Sequential side-chain swaps in a nanobody against the Enhancer of rudimentary homolog from Parachela

The target was the Enhancer of rudimentary homolog from Parachela, and the binder was a nanobody; each chain is numbered sequentially as shown, not by an antibody scheme.

Target sequence: MAHTILLLQTTANPASRTYCDYETEDECLEGICRIFELNLRKSMPGEGSITYDIRDLYDFIDRLEDISIMVSQEPKGSPLYLPRGKQFIKEAIYELLLRVRNKQ

Starting nanobody: EVKLVESGGGLVQPGGSLRLSCAASGSVGIINNMGWYRQTPGKQRDLVADILILGDTNYGDSVKGRFTISRDNTKNTVYLQMNSLKPEDTAVYYCYGGFLDGSRYWGQGTQVTVSS

Folding the sequences together gives this model.
């Protein structure tokens, strides 16, 4: 269980900066996917279904002005968090989706 | 090669229920969207319901509250529970699967007929 902090700036405007924290890295990565899915629904008004491939998600992450996650290195008693950037996030999301598929 | 196999269609009286199944088989990748569309003669296929890999669902307006989509992760299978069926629900129902590599597949369709 690795407490994880999402740091996000969606546009060049500093007012678009926000953060969220999650109990685990996986919950944080799922949160990023859900932000992406919400963005797709808004960009496709009148669409009944949203369909995307991994490149759409990667492009979304790349278009963000900034995104990083801060991942706790110890479960207890340590203030150590490692920052992870766009490339790490993309790879980790792909691995998450593989794990979700394999929960069979 | 991926195949989508539908089952559960048939004839039912108004007010009745049916449960459709769609199983994905073959060497499947990551399926990020699975669900159903329906089509009547002379019209385009309309979304009935779908479910995304993380569990988000979406429904066509005419079926909200009557139909429920669900997923059995142990079988790569989605189900459509169709309650309170109306003659207007009569159509060919097609299973649809969208994959994370960009590929998309359709089933051959199953007929649902709601008639007194």
């Amino acid at each position: 269980m690795a407490h994880t902090i999402l740091l996000l700036q969606t546009t060049a405007n500093p007012a678009s900066r926000t953060y969220c924290d999650y109990e685990t890295e996986d919950e944080c990565l799922e949160g990023i996917c859900r932000i992406f899915e919400l963005n797709l629904r808004k960009s496709m008004p009148g669409e009944g279904s949203i369909t995307y491939d991994i490149r759409d998600l990667y492009d979304f992450i790349d278009r963000l002005e900034d995104i990083s996650i801060m991942v706790s290195q110890e479960p207890k008693g340590s203030p150590l968090y490692l920052p992870r950037g766009k490339q790490f996030i993309k790879e980790a999301i792909y691995e998450l989706l593989l794990r979700v598929r394999n929960k069979q | 090669e991926v195949k989508l196999v539908e089952s559960g269609g048939g004839l039912v009286q108004p007010g009745g229920s049916l449960r459709l199944s769609c199983a994905a088989s073959g060497s499947v990748g990551i399926i990020n969207n699975m669900g159903w569309y329906r089509q009547t003669p002379g019209k385009q296929r309309d979304l009935v319901a779908d479910i995304l890999i993380l569990g988000d669902t979406n429904y066509g307006d005419s079926v909200k509250g009557r139909f429920t989509i669900s997923r059995d992760n142990t079988k790569n299978t989605v189900y459509l529970q169709m309650n309170s069926l109306k003659p207007e629900d009569t159509a060919v129902y097609y299973c649809y699967g969208g994959f994370l590599d960009g590929s998309r597949y359709w089933g051959q369709g199953t007929q649902v007929t709601v008639s007194s």

Every structure and every verdict on binding below was computed by a model, and none was measured in the laboratory.

Trial 1 combined two swaps, L52H + Y96N. In the starting design, binder L52, in CDR2, packed against E37 and I50 of the target, while binder Y96, in CDR3, hydrogen-bonded to target T51. The pair was predicted to bind much worse, and the starting nanobody remained the working design. The model could not place the variant reliably, so there are no new contacts to describe. Histidine is more polar than leucine, and asparagine is smaller than tyrosine and lacks its ring, so either change may have cost something; the trial cannot say which mattered.

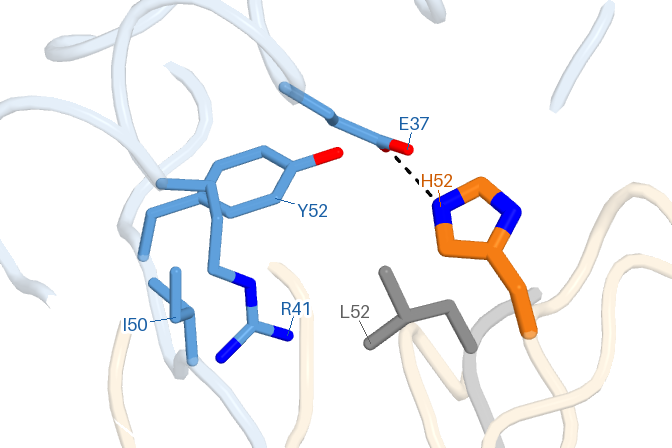
Close-up of L52H, with the old side chain in gray, the new one in orange and the target's E37, R41, I50 and Y52 in blue. The close-ups each come from a single predicted structure, whose polar contacts are dashed; a bond that most other predictions lack is treated as absent in the text.

Trial 2 returned to CDR2 with L52R + D56T. L52 still packed on target E37 and I50. Binder D56 formed a salt bridge with target R41 but also sat close to E37, which carries the same negative charge. Together the swaps were predicted to strengthen binding, and both were carried forward. The new R52 formed a salt bridge with E37, although it lay near the like-charged R41, and T56 hydrogen-bonded to E37. Elsewhere, the backbone of V28 gained a hydrogen bond to target R101, Y37 packed on S49 and L54 reached L97; N33 lost its hydrogen bond to the backbone of I50, and L100 no longer packed on target Y52. A likely reason is charge: the pair put a positive group beside E37 and took a negative one away. The two swaps were not tested apart, so neither can claim the gain.

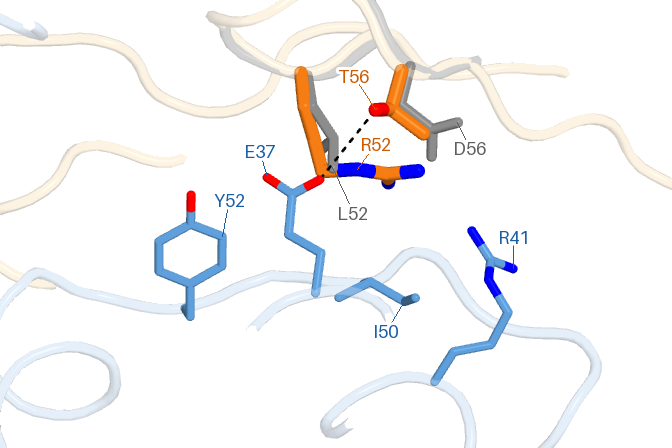
Close-up of L52R and D56T with the target's E37, R41, I50 and Y52.

Trial 3 made a single swap in CDR3, R104L. Binder R104 packed on target T51, in the loop that follows the target's E47. Predicted affinity was much lower, and the swap was dropped. No dependable placement came out of the model. Leucine lacks arginine's charge and hydrogen-bonding groups, which may matter beside a polar loop, but the one contact seen before the swap does not explain so large a loss.

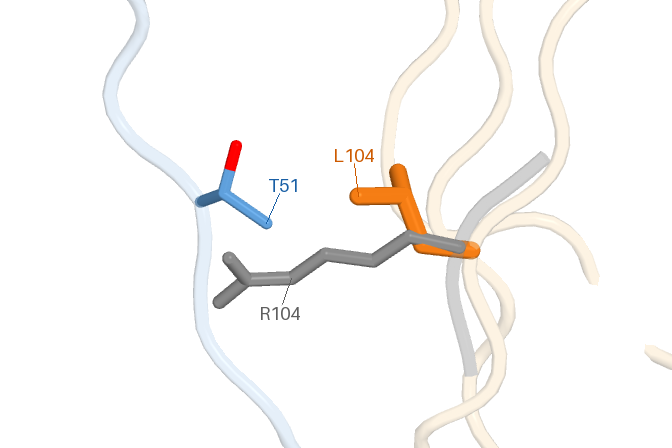
Close-up of R104L beside the target's T51, with the variant laid onto the earlier design's pose.

Trial 4 tested I53N in CDR2. Binder I53 packed on L97 and V100, two nonpolar residues on a helix of the target. The swap was predicted to weaken binding greatly, so the working design kept I53. The variant's position on the target was too uncertain to read. Asparagine is polar and probably a poor match for a spot lined by leucine and valine.

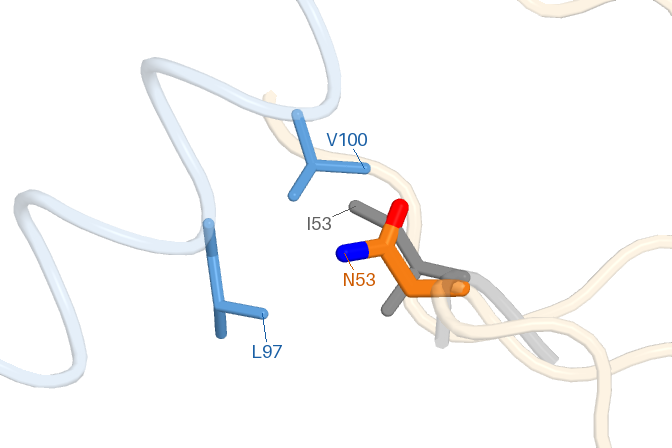
Close-up of I53N near the target's L97 and V100, with the variant laid onto the earlier design's pose.

Trial 5 paired a CDR2 swap with a CDR3 swap, R52G + L100I. Binder R52 held its salt bridge with target E37, close to R41. Binder L100 packed on D53, I54 and L97, and its backbone was hydrogen-bonded to the backbone of I54. The double variant was predicted to bind much worse and was not kept. Again the model offered no trustworthy complex. Glycine has no side chain with which to hold E37, which may account for part of the loss, but L100I changed at the same time and its share is unknown.

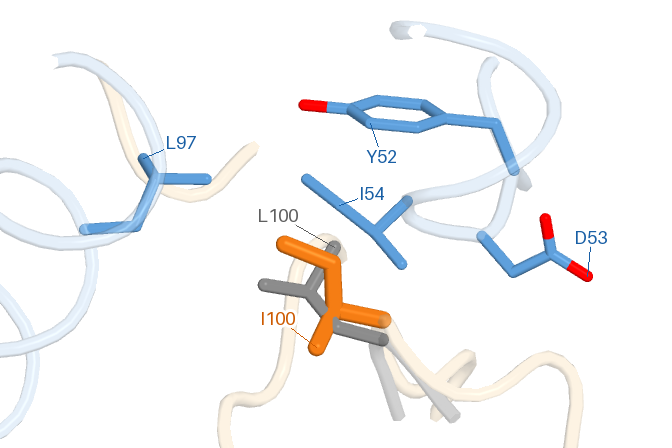
Close-up of L100I with the target's Y52, D53, I54 and L97.

Trial 6 made the swap I53L. Binder I53, in CDR2, still packed on target L97 and V100. This variant was predicted to bind better, and L53 joined the working design. The new leucine packed on the same two residues. Nearby, the side chain of R52 gained a hydrogen bond to the backbone of I50, and L54 extended its packing to V100. Isoleucine and leucine are equally nonpolar and alike in size, so the difference probably lies in their branching, though the direct contacts of residue 53 do not show it.

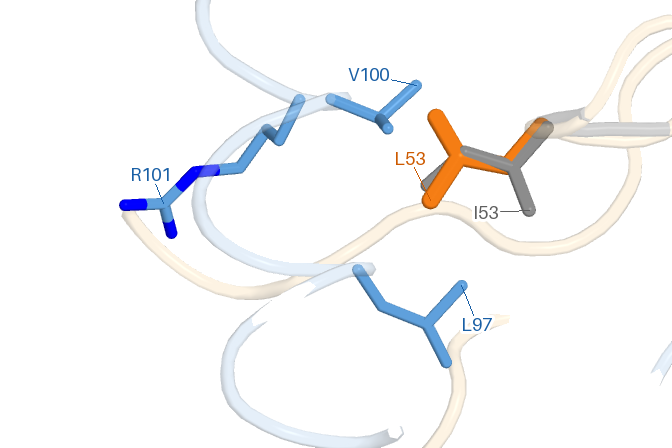
Close-up of I53L with the target's L97, V100 and R101.

Trial 7 joined I30E in CDR1 to L54M in CDR2. Binder I30 packed on Y94, L98 and R101 of the target, and binder L54 packed on E30, C33, L97 and V100. Predicted affinity was much lower with both swaps in place, and neither was retained. The modelled complex was not reliable enough to give new contacts. Glutamate puts a charge where a nonpolar side chain had met Y94 and L98, a plausible cost, whereas methionine remains nonpolar; the trial does not separate their effects.

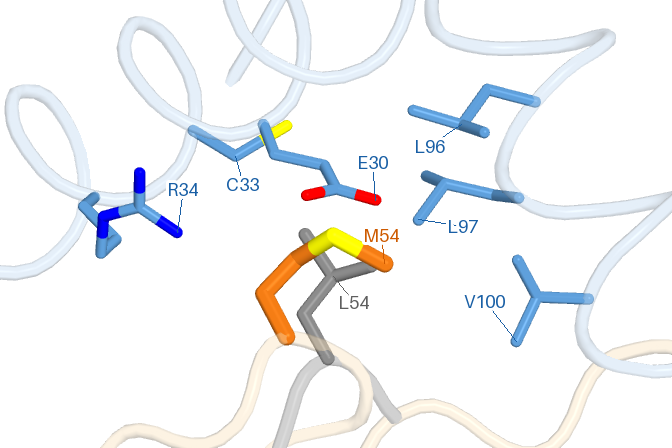
Close-up of L54M with the target's E30, C33, R34, L96, L97 and V100.

Trial 8 made the swap D50I. Binder D50, in CDR2, hydrogen-bonded to target S49. The variant was predicted to bind far less well, and D50 stayed. No firm pose was available for I50. An isoleucine side chain cannot form hydrogen bonds, so the loss of the link to S49 is the likely reason.

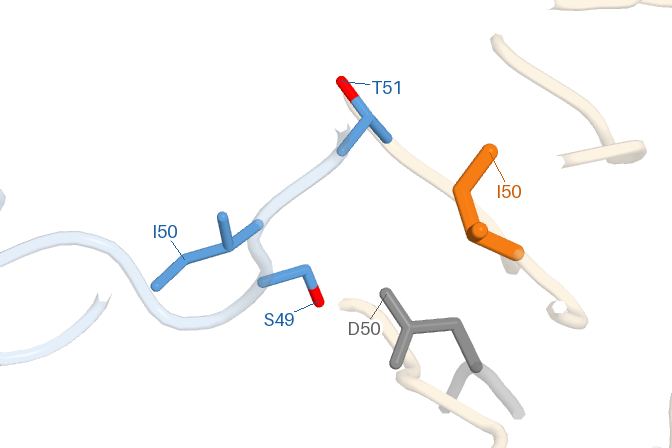
Close-up of D50I with the target's S49, I50 and T51.

Trial 9 changed CDR3 through L100R. Binder L100 packed on I54, Y94 and L97, and its backbone paired with that of I54. The swap was predicted to weaken binding severely, and the working design was left unchanged. Where the variant would sit on the target remained unclear. Arginine is larger than leucine and charged, and it probably suits this largely nonpolar setting poorly.

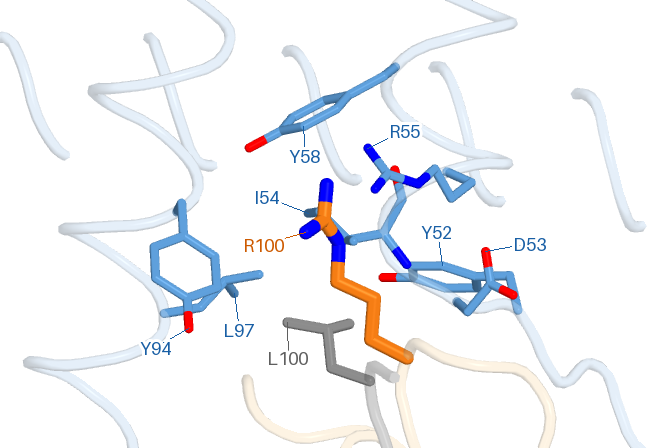
Close-up of L100R with the target's Y52, D53, I54, R55, Y58, Y94 and L97, with the variant laid onto the earlier design's pose.

Trial 10 made I30M the only change. Binder I30, in CDR1, packed on target Y94, L98 and R101. The outcome was a much lower predicted affinity, and I30 was kept. The model gave no placement firm enough to interpret. Both side chains are nonpolar, so polarity is not the explanation; methionine's longer, unbranched and more flexible chain may fit less well, but the contacts do not settle the point.

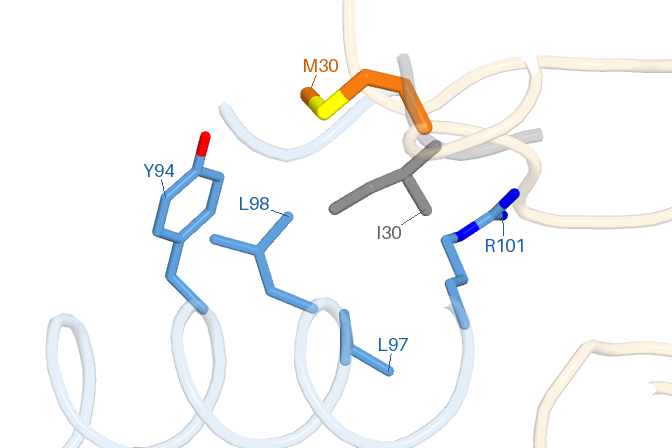
Close-up of I30M with the target's Y94, L97, L98 and R101.

Trial 11 placed leucine at position 50 with D50L. As before, binder D50, in CDR2, hydrogen-bonded to S49 of the target. This swap, too, was predicted to bind much worse, and it was set aside. Its contacts could not be read with confidence. Leucine, like the isoleucine tried earlier, has no polar group to offer S49, which probably explains the loss.

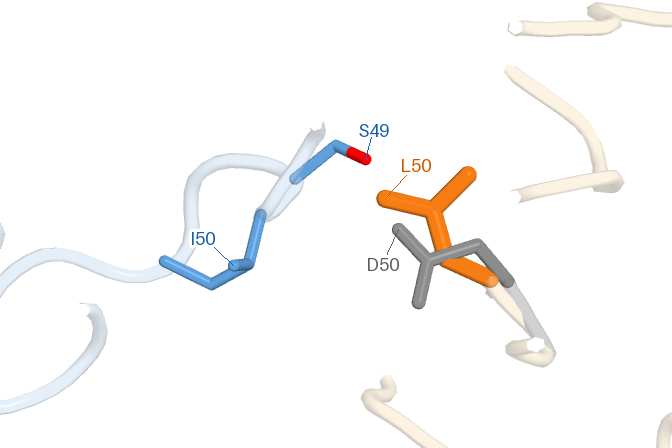
Close-up of D50L with the target's S49 and I50, with the variant laid onto the earlier design's pose.

Trial 12 combined L53Y in CDR2 with L100S in CDR3. Binder L53 packed on target L97 and V100; binder L100 packed on I54, Y94 and L97 and kept its backbone link to I54. The pair was predicted to weaken binding greatly, and both leucines stayed. The computed complex was too uncertain to show what the new residues touched. Serine is small and polar, so it would probably fill the nonpolar space around L100 poorly, but the bulkier tyrosine at 53 may have contributed as well.

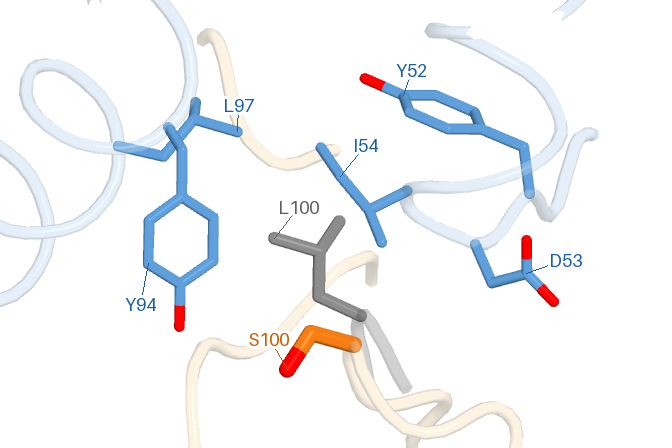
Close-up of L100S with the target's Y52, D53, I54, Y94 and L97, with the variant laid onto the earlier design's pose.

Trial 13 introduced two aromatic residues, R52F + L100Y. Binder R52, in CDR2, packed on target E37, formed a salt bridge with it and hydrogen-bonded to the backbone of I50. Binder L100, in CDR3, packed on I54, Y94 and L97, with its backbone linked to that of I54. The double swap was predicted to bind much worse and was rejected. Here the model did show new contacts. F52 packed on E37 and Y52 of the target. Y100 hydrogen-bonded to target Y52, packed on Y52, D53, I54 and L97, and kept the backbone link. N58 packed on R41, and D61 no longer sat near the like-charged E47. Phenylalanine cannot replace the salt bridge to E37, which may be the main cost, but the many contacts that remained leave the size of the drop partly unexplained.

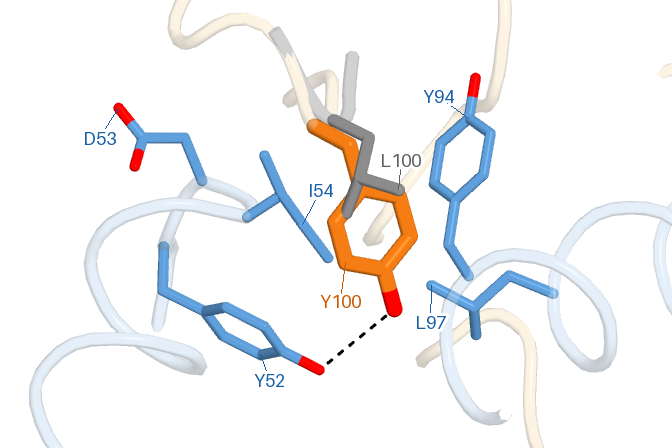
Close-up of L100Y with the target's Y52, D53, I54, Y94 and L97.

Trial 14 tested D101R in CDR3. Binder D101 made only marginal contact with target D53. The variant was predicted to bind far worse, and D101 was retained. No credible pose was produced. An arginine might have been expected to suit the negatively charged D53 better than an aspartate does, so the contacts do not explain this result.

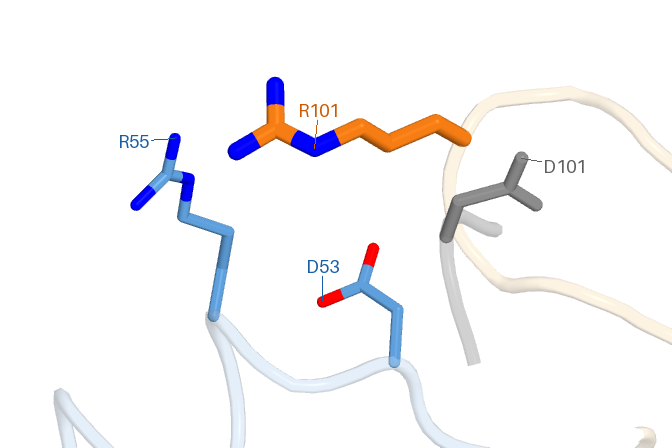
Close-up of D101R with the target's D53 and R55, with the variant laid onto the earlier design's pose.

Trial 15 paired R52N in CDR2 with G102N in CDR3. Binder R52 made its salt bridge and packing contact with E37 and its hydrogen bond to the backbone of I50, while G102 lay at the fringe of the interface, near target D53. Predicted affinity fell sharply, and the working design did not change. The model left the variant's contacts unresolved. Asparagine is uncharged and shorter than arginine, so it could not keep the salt bridge, a likely cost; any effect of G102N is hidden by the pairing.

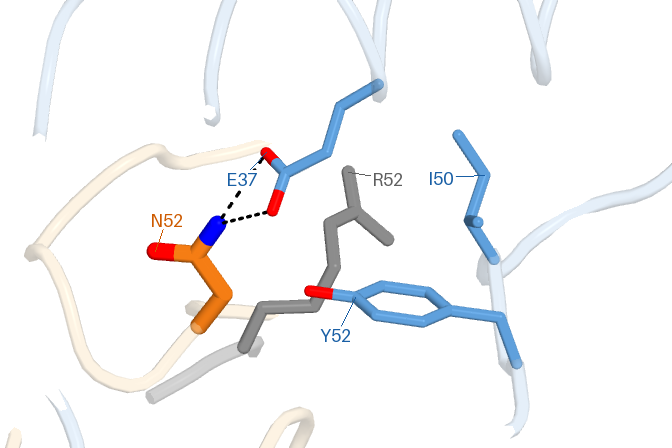
Close-up of R52N with the target's E37, I50 and Y52.

Trial 16 made the swap N33L in CDR1. Binder N33 hydrogen-bonded to S49 and T51 of the target. The variant was predicted to bind better, and L33 was carried forward. The leucine packed on the same S49 and T51 in place of the hydrogen bonds, and D61 moved out of range of the like-charged E47. Nonpolar packing may be worth more here than the polar contacts it replaced, perhaps because leucine gives up less than asparagine on leaving water.

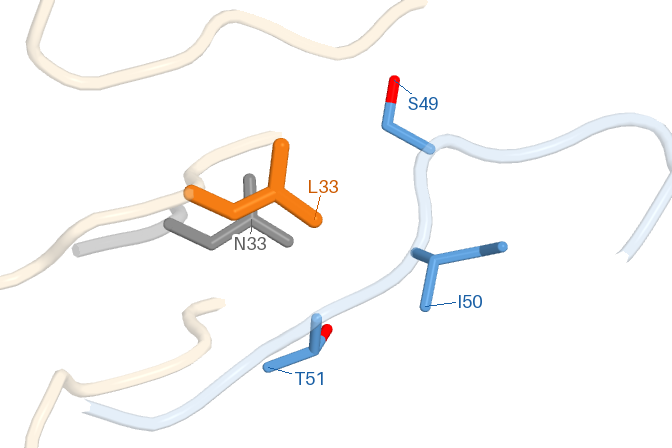
Close-up of N33L with the target's S49, I50 and T51.

Trial 17 combined I30P in CDR1 with L100N in CDR3. Binder I30 packed on Y94, L97, L98 and R101; binder L100 packed on D53, I54, Y94 and L97 and held its backbone link to I54. The pair was predicted to bind much worse, and neither swap was adopted. The resulting placement could not be trusted. Proline restricts the backbone and asparagine brings polarity to a mostly nonpolar site; either could have done harm, and the trial does not divide the blame.

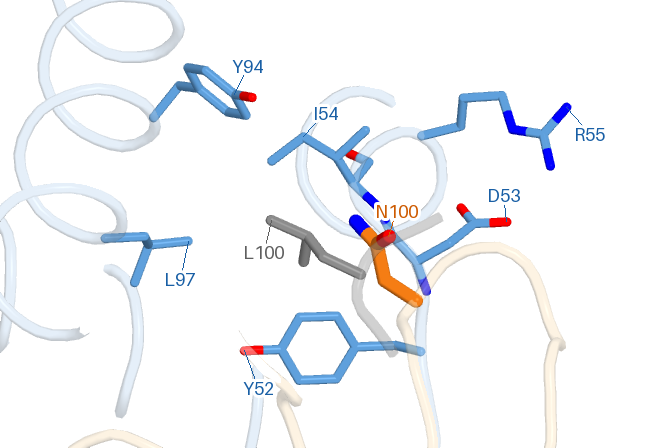
Close-up of L100N with the target's Y52, D53, I54, R55, Y94 and L97, with the variant laid onto the earlier design's pose.

The best design overall was therefore the starting nanobody with N33L + L52R + I53L + D56T, and it was predicted to bind far better than the start. In its confidently modelled complex, framework residues D72, N73 and T74 also met the end of the target chain, between V100 and Q104.

Final nanobody: EVKLVESGGGLVQPGGSLRLSCAASGSVGIINLMGWYRQTPGKQRDLVADIRLLGTTNYGDSVKGRFTISRDNTKNTVYLQMNSLKPEDTAVYYCYGGFLDGSRYWGQGTQVTVSS

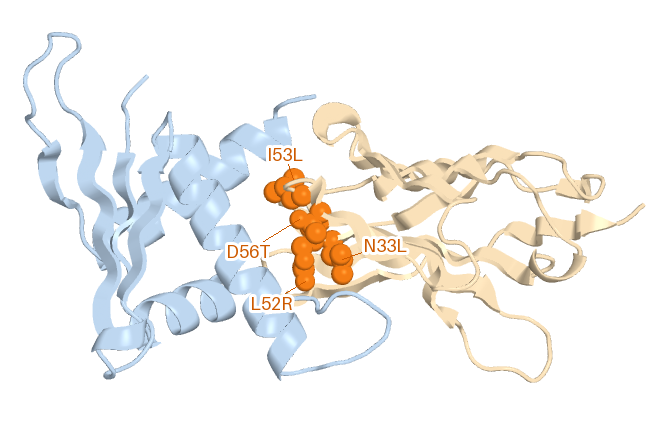
The whole final complex, with the target in pale blue, the binder in pale orange and the side chains that differ from the start as orange spheres.

Taken together, the predictions favor a binder that matches three neighboring surfaces of this target. The first is the nonpolar helix face around Y94, L97, L98 and V100, which calls for well-fitted nonpolar side chains. At binder position 53, leucine was preferred to isoleucine and asparagine was strongly disfavored. At position 30, isoleucine is the safe choice, since even methionine was predicted to be costly. L54 also packs here, but its only replacement was tested alongside another swap. L100 bridges this face and the loop at D53 and I54; arginine there was clearly disfavored, while isoleucine, serine, tyrosine and asparagine failed only in pairs.

The second surface is the acidic spot at E37. It appears to want a positive side chain at position 52 and no negative one at position 56, although those two changes arrived together, and the later losses at position 52 all came with a second swap.

The third is the loop from S49 to T51, where polarity must be judged position by position. D50 should stay able to hydrogen-bond to S49, as both nonpolar replacements were predicted to be poor, yet leucine was preferred to asparagine at position 33. Y96 hydrogen-bonds to T51, but its own importance was never isolated. R104 and D101 are best left alone: single swaps at each were predicted to do great harm, for reasons their few contacts do not reveal.

What to avoid, then, is a polar or charged group facing the nonpolar helix, the loss of the positive charge beside E37, and the assumption that a residue with few visible contacts is free to change.